# A minibinder against a DUF465 domain-containing protein

Our target is a DUF465 domain-containing protein from Acidobacteriota.

Target sequence: MNEQSQGLRDLLLQTDEEFHNLAAKHHELEDRLHELTAKHYLSEPEQLEQVTLKKRKLQLKDRMEDIIRRHQQSDASMSSVPRGPGAQPHARS

Starting minibinder: NPDGLMTLDEIIERSVRFAKYNPNPDDYRDYASDWLDLNGYEYDPEKRAEFWRRFEKRVAEERAQ

The two are predicted to dock like this:
Amino acid sequence: MNEQSQGLRDLLLQTDEEFHNLAAKHHELEDRLHELTAKHYLSEPEQLEQVTLKKRKLQLKDRMEDIIRRHQQSDASMSSVPRGPGAQPHARS
Amino acid sequence: NPDGLMTLDEIIERSVRFAKYNPNPDDYRDYASDWLDLNGYEYDPEKRAEFWRRFEKRVAEERAQ
Repeated sequence: MNEQSQGLRDLLLQTDEEFHNLAAKHHELEDRLHELTAKHYLSEPEQLEQVTLKKRKLQLKDRMEDIIRRHQQSDASMSSVPRGPGAQPHARS
Repeated sequence: NPDGLMTLDEIIERSVRFAKYNPNPDDYRDYASDWLDLNGYEYDPEKRAEFWRRFEKRVAEERAQ
């Protein structure tokens, strides 16, 4: 199961434009976070930026996971076994 | 909800689920570390050490299946 997800992730990076763009945005956020994390002291605006970027990075990763799950559900639909889409928690913030 | 911080248990569950679809340790450890930072555990080395032991055990158990 995890090996199938890894192979699907690699395929989506090459074939799915949304997934590719999400991965590119993720790398941009990672670069900025590395700059902030390398500092021994962050100003208050930099602390706010770091929190904001971590939240955005996590949002991107969750969207990428949703795409992976959607494609796995597409494969599962060939088996004719419907499953509810509500595997995620209902918490909104 | 201003008190919407996640507990260690909630972070573990979310991060183990993420690791199922993202098996590269650099990726899922970074994911979990960010959730710890955002939920009040950034400067709590005892709670972070407890988290990493429990989380990595859970990931290893999932992979042994």

Every structure and every change in binding here is a computed prediction, and none has been checked by measurement.

## The binder's first and third helices

We begin with R17Q, and its predicted affinity stays about where the starting design's is. The binder's R17 sits near the target's R69, two positive charges side by side. Glutamine removes that pairing and only grazes the target's E65. Since the relief brings no clear gain, the repulsion probably costs little. The starting design remains the current lead.

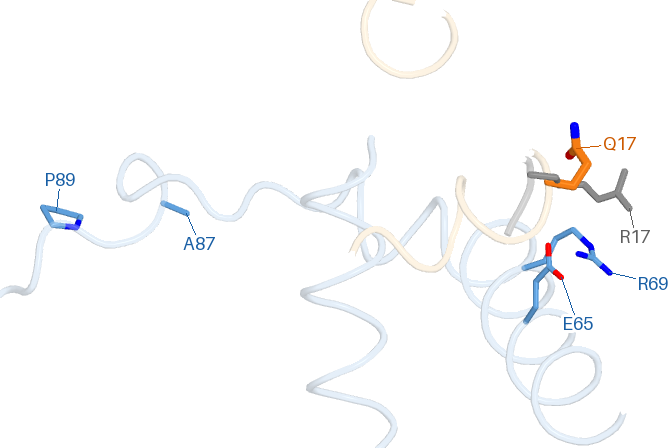
R17Q near the target's E65 and R69, with the old side chain in gray, the new one in orange and target residues in blue. The close-ups each come from a single predicted structure, whose polar contacts are dashed; only those that persist from model to model count as bonds in the text.

R63E, in the third helix, makes predicted binding essentially no different. The arginine has no lasting contact with the target, and the glutamate just brushes the target's N2. Charge seems to matter little this far out, and we keep the arginine.

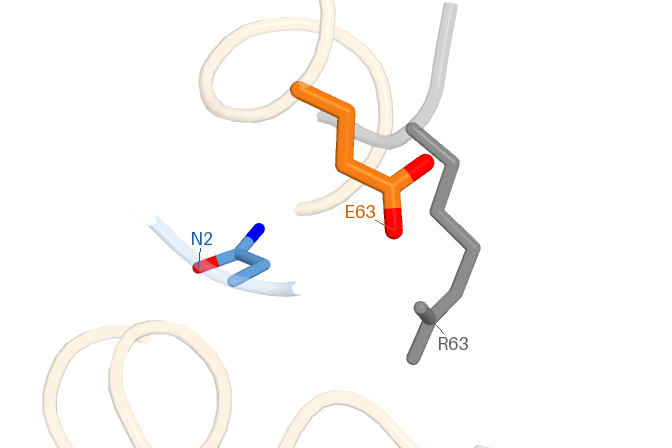
R63E beside the target's N2.

## The far end of the second helix

Next we try L38A, and the binder is now predicted to bind much less readily. Its L38 rests against the target's V51, K54 and K55. Lysine is charged at the tip, but its long hydrocarbon stem makes a good surface for leucine. With alanine, the complex can no longer be modelled reliably, which suggests that this nonpolar contact helps anchor the binder.

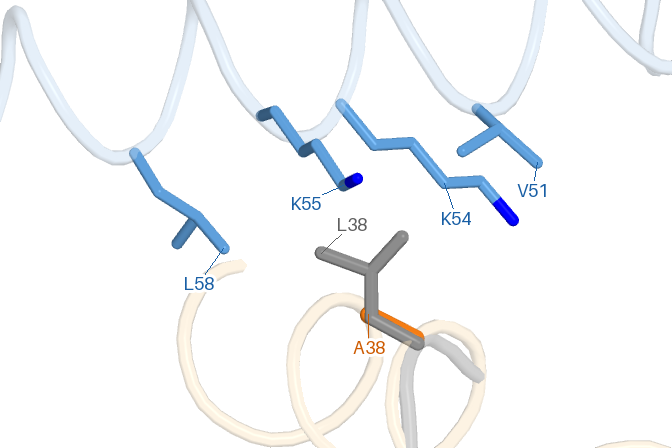
L38A laid onto the earlier design's pose, with the target's V51, K54, K55 and L58.

With D37Q installed, we have an inferior binder in the prediction. The binder's D37 forms a salt bridge with the target's K54. Glutamine still hydrogen-bonds to that lysine, but a neutral amide is apparently a poorer partner than a carboxylate.

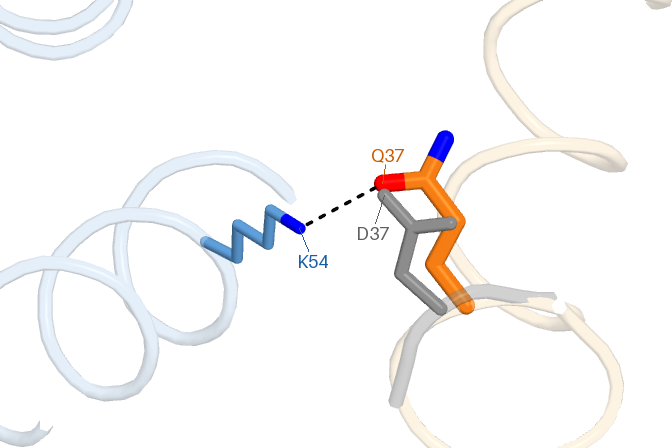
D37Q and the target's K54.

## The middle of the second helix and the end of the first

Against the target, the K20I/D34P variant is predicted to perform far worse than the current lead. The binder's K20 only skims the target's N2 and S5, whereas its D34 lies against K54 and L58 and forms a salt bridge with K57. The variant yields no trustworthy complex. Proline is the natural suspect, since it disrupts backbone hydrogen bonding within a helix, but this step cannot separate the two mutations.

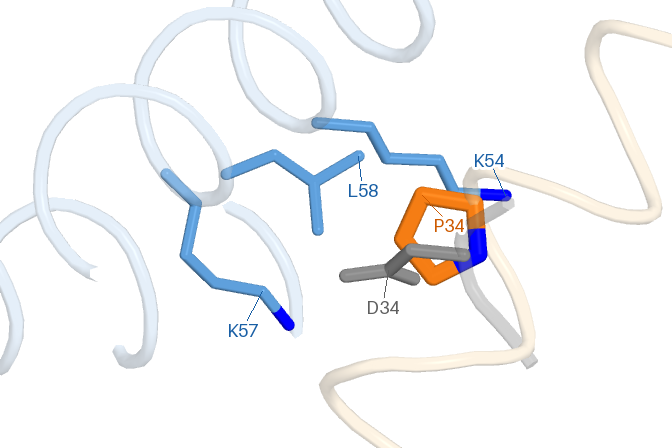
D34P laid onto the earlier design's pose, with the target's K54, K57 and L58.

For F18Y, predicted affinity improves over the current lead. In the first helix, the binder's F18 leans on the target's K61. Tyrosine keeps that contact and extends it to E65, while the binder's D27 gains a salt bridge with K61. A ring with a polar tip plausibly suits this spot, where hydrocarbon stems end in charges. We carry F18Y forward.

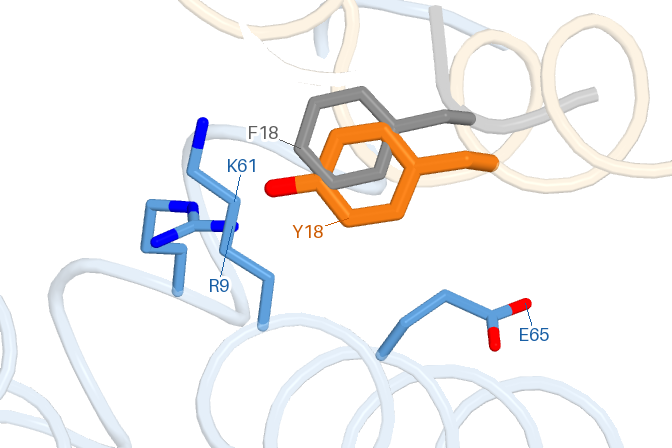
F18Y among the target's R9, K61 and E65.

N1S/D30T makes predicted binding weaker. Binder position 1 stays clear of the target either way. The binder's D30, though close to the target's negative E30, forms salt bridges with both K57 and K61, and threonine only just reaches K57. The binder's Y21 gains a backbone hydrogen bond to the target's R9, but its Y18 loses contact with E65. The lost salt bridges are the likelier cause, although neither mutation is tried alone.

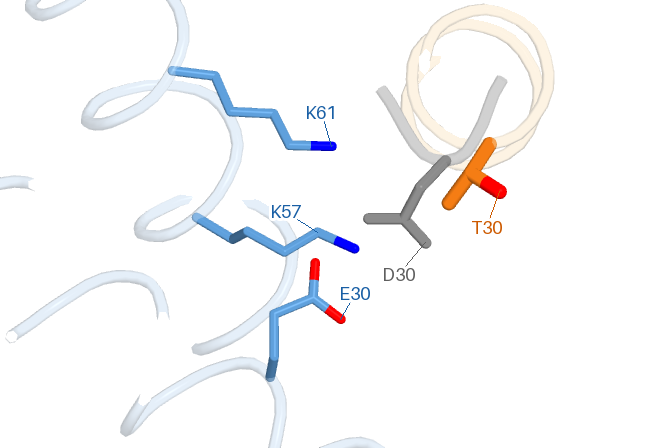
D30T with the target's E30, K57 and K61.

Now we introduce Y31H/E62R, and the binder is expected to bind much less readily. Its Y31 nestles against the target's L58, K61 and D62 and hydrogen-bonds to D62. The smaller histidine keeps the hydrogen bond and the contacts with L58 and K61, but no longer lies against D62. Binder position 62 is off the interface before and after, and the binder's R17 gains a salt bridge with the target's E65. A poorer fit at 31 may contribute, but these modest changes hardly explain so large a drop.

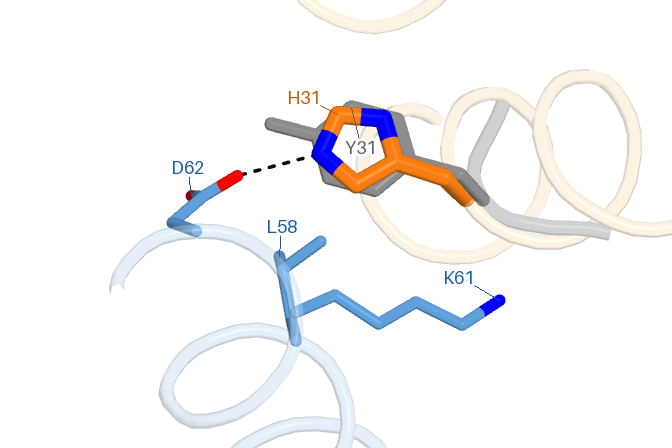
Y31H facing the target's L58, K61 and D62.

## Opposite the target's K54

With D37N installed, the model gives us a far inferior binder. Asparagine is nearly the shape of aspartate but has no charge, and it loses the target's K54 altogether. Glutamine at least kept a hydrogen bond.

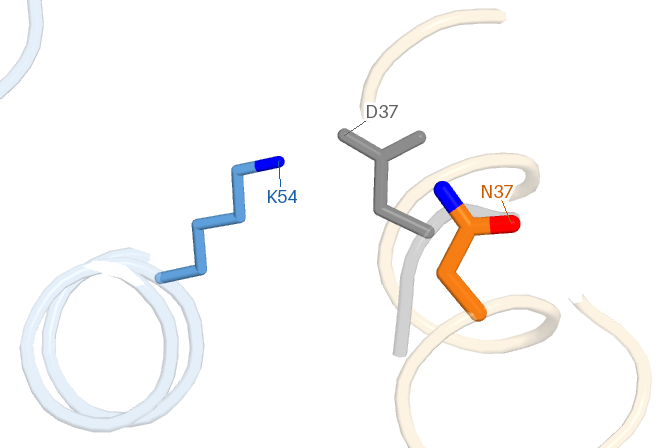
D37N near the target's K54.

Against the target, the D37G variant is computed to perform worse than the current lead. Glycine has no side chain to offer the target's K54, so the salt bridge goes again. The contacts do not tell us why asparagine fares worse than glycine. Still, all three neutral replacements lose ground, which points to the value of the negative charge.

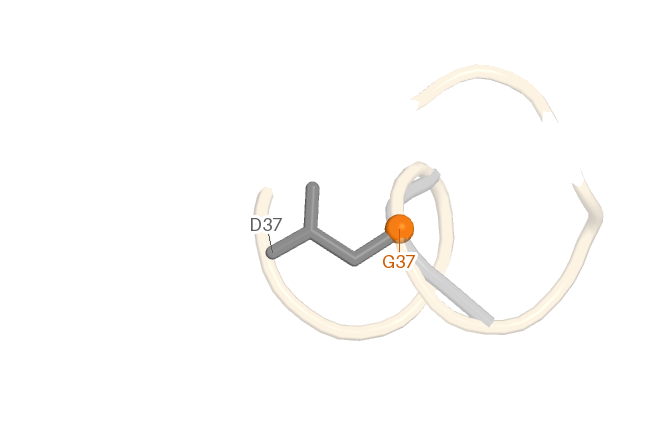
D37G, with the old binder laid onto the new pose and no target residue close enough to be drawn.

## The aromatic residues and their neighbours

For R17E/Y18F, predicted affinity falls below that of the current lead. The binder's R17 is only lightly in touch with the target's E65 and R69, and glutamate makes a salt bridge with R69. Phenylalanine at 18 still contacts K61 and E65, but the binder's D27 loses its salt bridge with K61. That bridge arrived with tyrosine and leaves with it, so the reversal may well outweigh the new charge pair. We cannot judge R17E by itself.

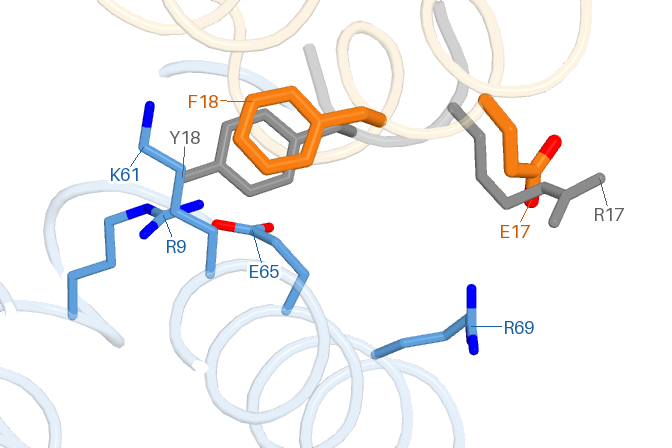
R17E/Y18F with the target's R9, K61, E65 and R69.

Y31R makes predicted binding far weaker. Arginine still lies along the target's L58 and K61, and it replaces the hydrogen bond to D62 with a salt bridge. Meanwhile the binder's R14 loses its own salt bridge with D62, and its Y21 loses contact with E65. The two arginines may be competing for one acid. Taken with the histidine variant, this suggests that the site prefers tyrosine's broad ring to a polar link alone.

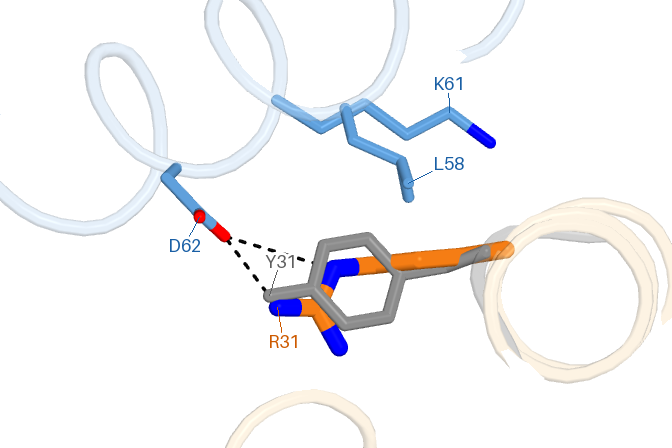
Y31R facing the target's L58, K61 and D62.

## Around the target's L58

We turn to W35L, and the binder is now predicted to bind more readily. Both tryptophan and leucine sit against the target's L58, and the only other change is that the binder's N22 loses a hydrogen bond to the target's R9. The contacts do not account for the gain, though the smaller leucine may simply fit more comfortably. W35L joins F18Y in the current lead.

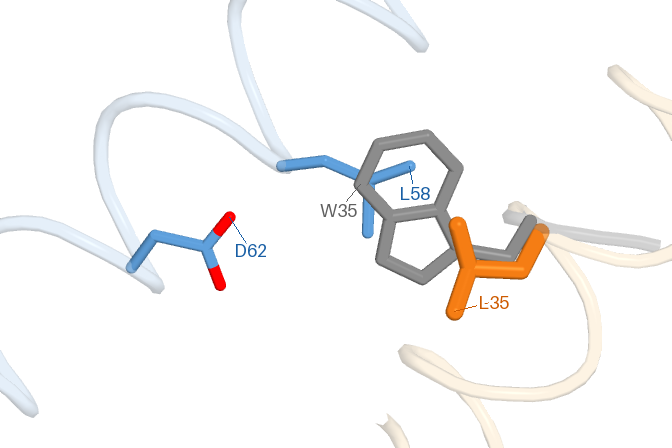
W35L near the target's L58 and D62.

With D34I installed, we expect a roughly equivalent binder. Isoleucine gives up the salt bridge with the target's K57 and instead lies against K54, K57 and L58, while the binder's L38 slips away from V51. Nonpolar contact seems to make up for the charge pair. Losing that charge is therefore unlikely to be the whole story behind K20I/D34P. We stay with aspartate.

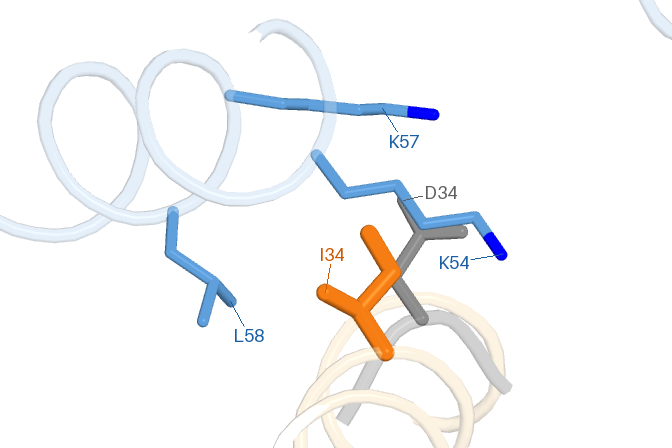
D34I against the target's K54, K57 and L58.

Against the target, the L38D variant is predicted to perform worse than the current lead. Aspartate forms a salt bridge with the target's K55 and touches L58, but gives up leucine's contacts with V51 and K54. The binder's R17 also gains a salt bridge with the target's E65. The drop is milder than with alanine, so charge pairing may offer partial compensation for the lost nonpolar surface.

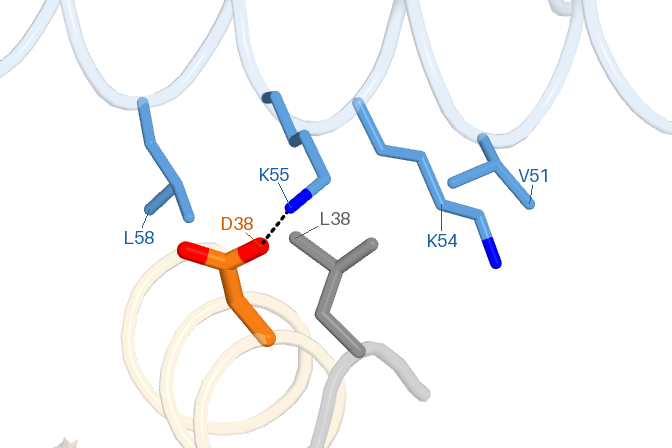
L38D among the target's V51, K54, K55 and L58.

## The binder's loop and second helix

For D30E, predicted affinity drops far below that of the current lead. The charge is unchanged, and the side chain is just one carbon longer. Glutamate escapes the target's nearby E30 and keeps the salt bridge with K57, but loses the one with K61. The binder shifts on the target, and its E42 loses a salt bridge with K54. Neither threonine nor glutamate engages both K57 and K61, so aspartate's length seems to matter along with its charge.

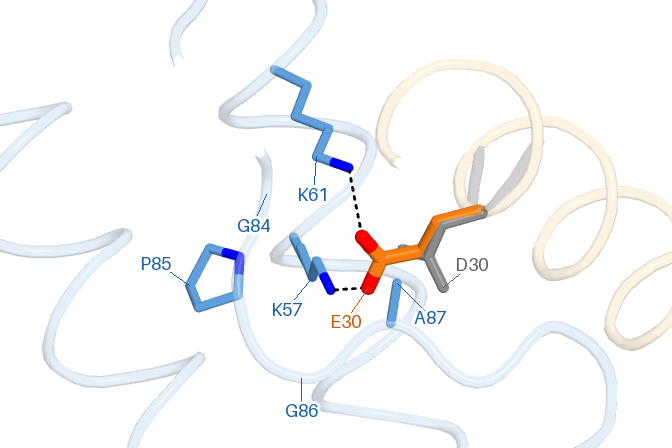
D30E, with the old binder laid onto the new pose and the target's K57 and K61 among the residues drawn.

S15T/P23N makes predicted binding stronger. Binder position 15, in the first helix, holds no contact with the target before or after. In the loop, P23 only grazes the target's N2, whereas asparagine settles against M1 and N2. The binder's Y21 gains backbone hydrogen bonds to the target's S5 and R9, and its N22 gains a hydrogen bond to E65, although its E42 loses the salt bridge with K54. Removing proline may free the loop to sit closer, but threonine could also help from within the fold. We carry both forward.

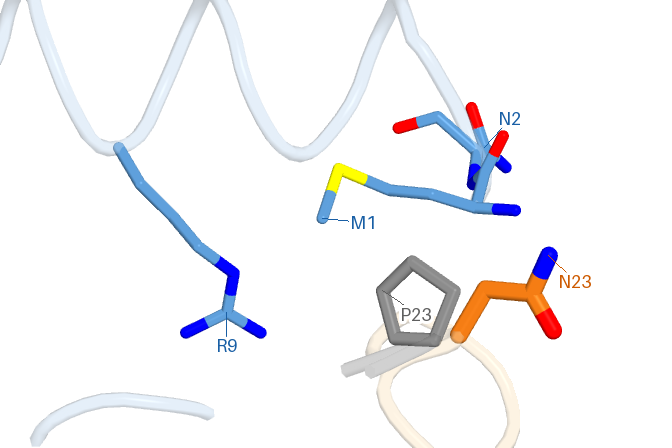
P23N beside the target's M1, N2 and R9.

We next make L38G, and the binder is expected to bind much less readily. Glycine leaves the target's V51, K54 and K55 without the cover that leucine provides. The distant loop suffers too, as the binder's Y21 and N22 lose their hydrogen bonds to the target's S5 and E65. Like alanine, glycine suggests that bulk at 38 helps seat the whole binder.

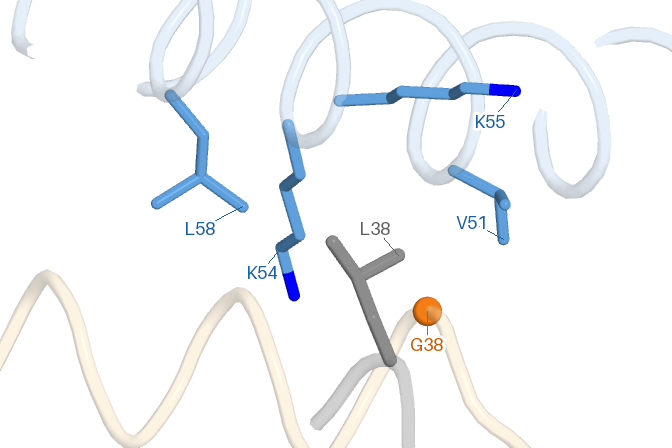
L38G with the target's V51, K54, K55 and L58.

With N22H installed, the prediction is a far inferior binder. The binder's N22 lies against the target's R9 and E65 and hydrogen-bonds to E65. Histidine keeps its hold on E65 but loses R9. The backbone hydrogen bonds from the binder's Y21 to S5 and R9, and from its D27 to K61, disappear as well, and its E42 regains the salt bridge with K54. The bulkier ring probably pushes the loop out of place, so we keep asparagine.

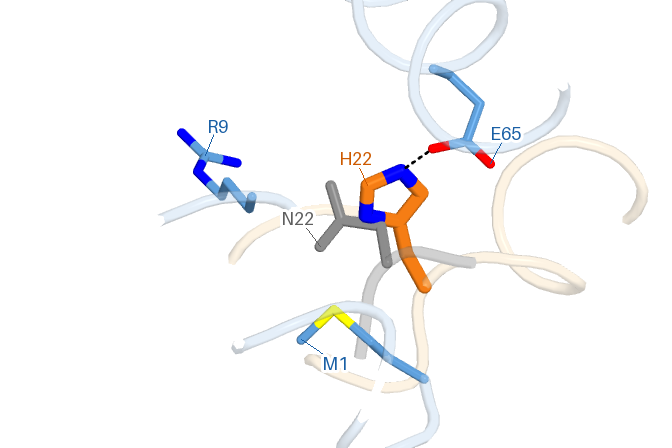
N22H near the target's M1, R9 and E65.

## What the target wants

The best design carries S15T/F18Y/P23N/W35L. It is predicted to bind far better than the starting design, and its interface is modelled with confidence.

Final minibinder: NPDGLMTLDEIIERTVRYAKYNNNPDDYRDYASDLLDLNGYEYDPEKRAEFWRRFEKRVAEERAQ

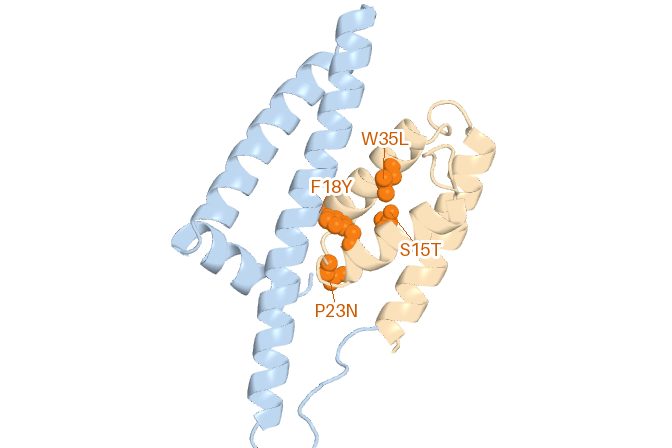
The whole final complex, with the target in pale blue, the binder in pale orange and the side chains that differ from the start as orange spheres.

The predictions favor a second helix that offers nonpolar side chains to the target's V51, L58 and lysine stems. That means leucine at binder positions 35 and 38, and tyrosine at 31, where it also hydrogen-bonds to the target's D62. Alongside, they favor aspartate at 37 for the target's K54 and at 30 for its K57 and K61. Position 34 accepts aspartate or isoleucine. The binder's R14 and D27 pair with the target's D62 and K61, though neither is tested directly.

Toward the loop, the predictions favor tyrosine at binder position 18, against the target's K61 and E65, and asparagine at 22. Asparagine at 23, tried only with threonine at 15, accompanies a loop in which the Y21 backbone bonds to the target's S5 and R9.

They argue against shrinking the binder's L38, neutralizing D37, lengthening D30, and enlarging N22 to histidine. Proline at 34 and histidine at 31 are suspect, though each comes with a second mutation. Nor do they reward salt bridges for their own sake: arginine at 31 and aspartate at 38 each add one, and both are predicted to bind less well than the residue they replace.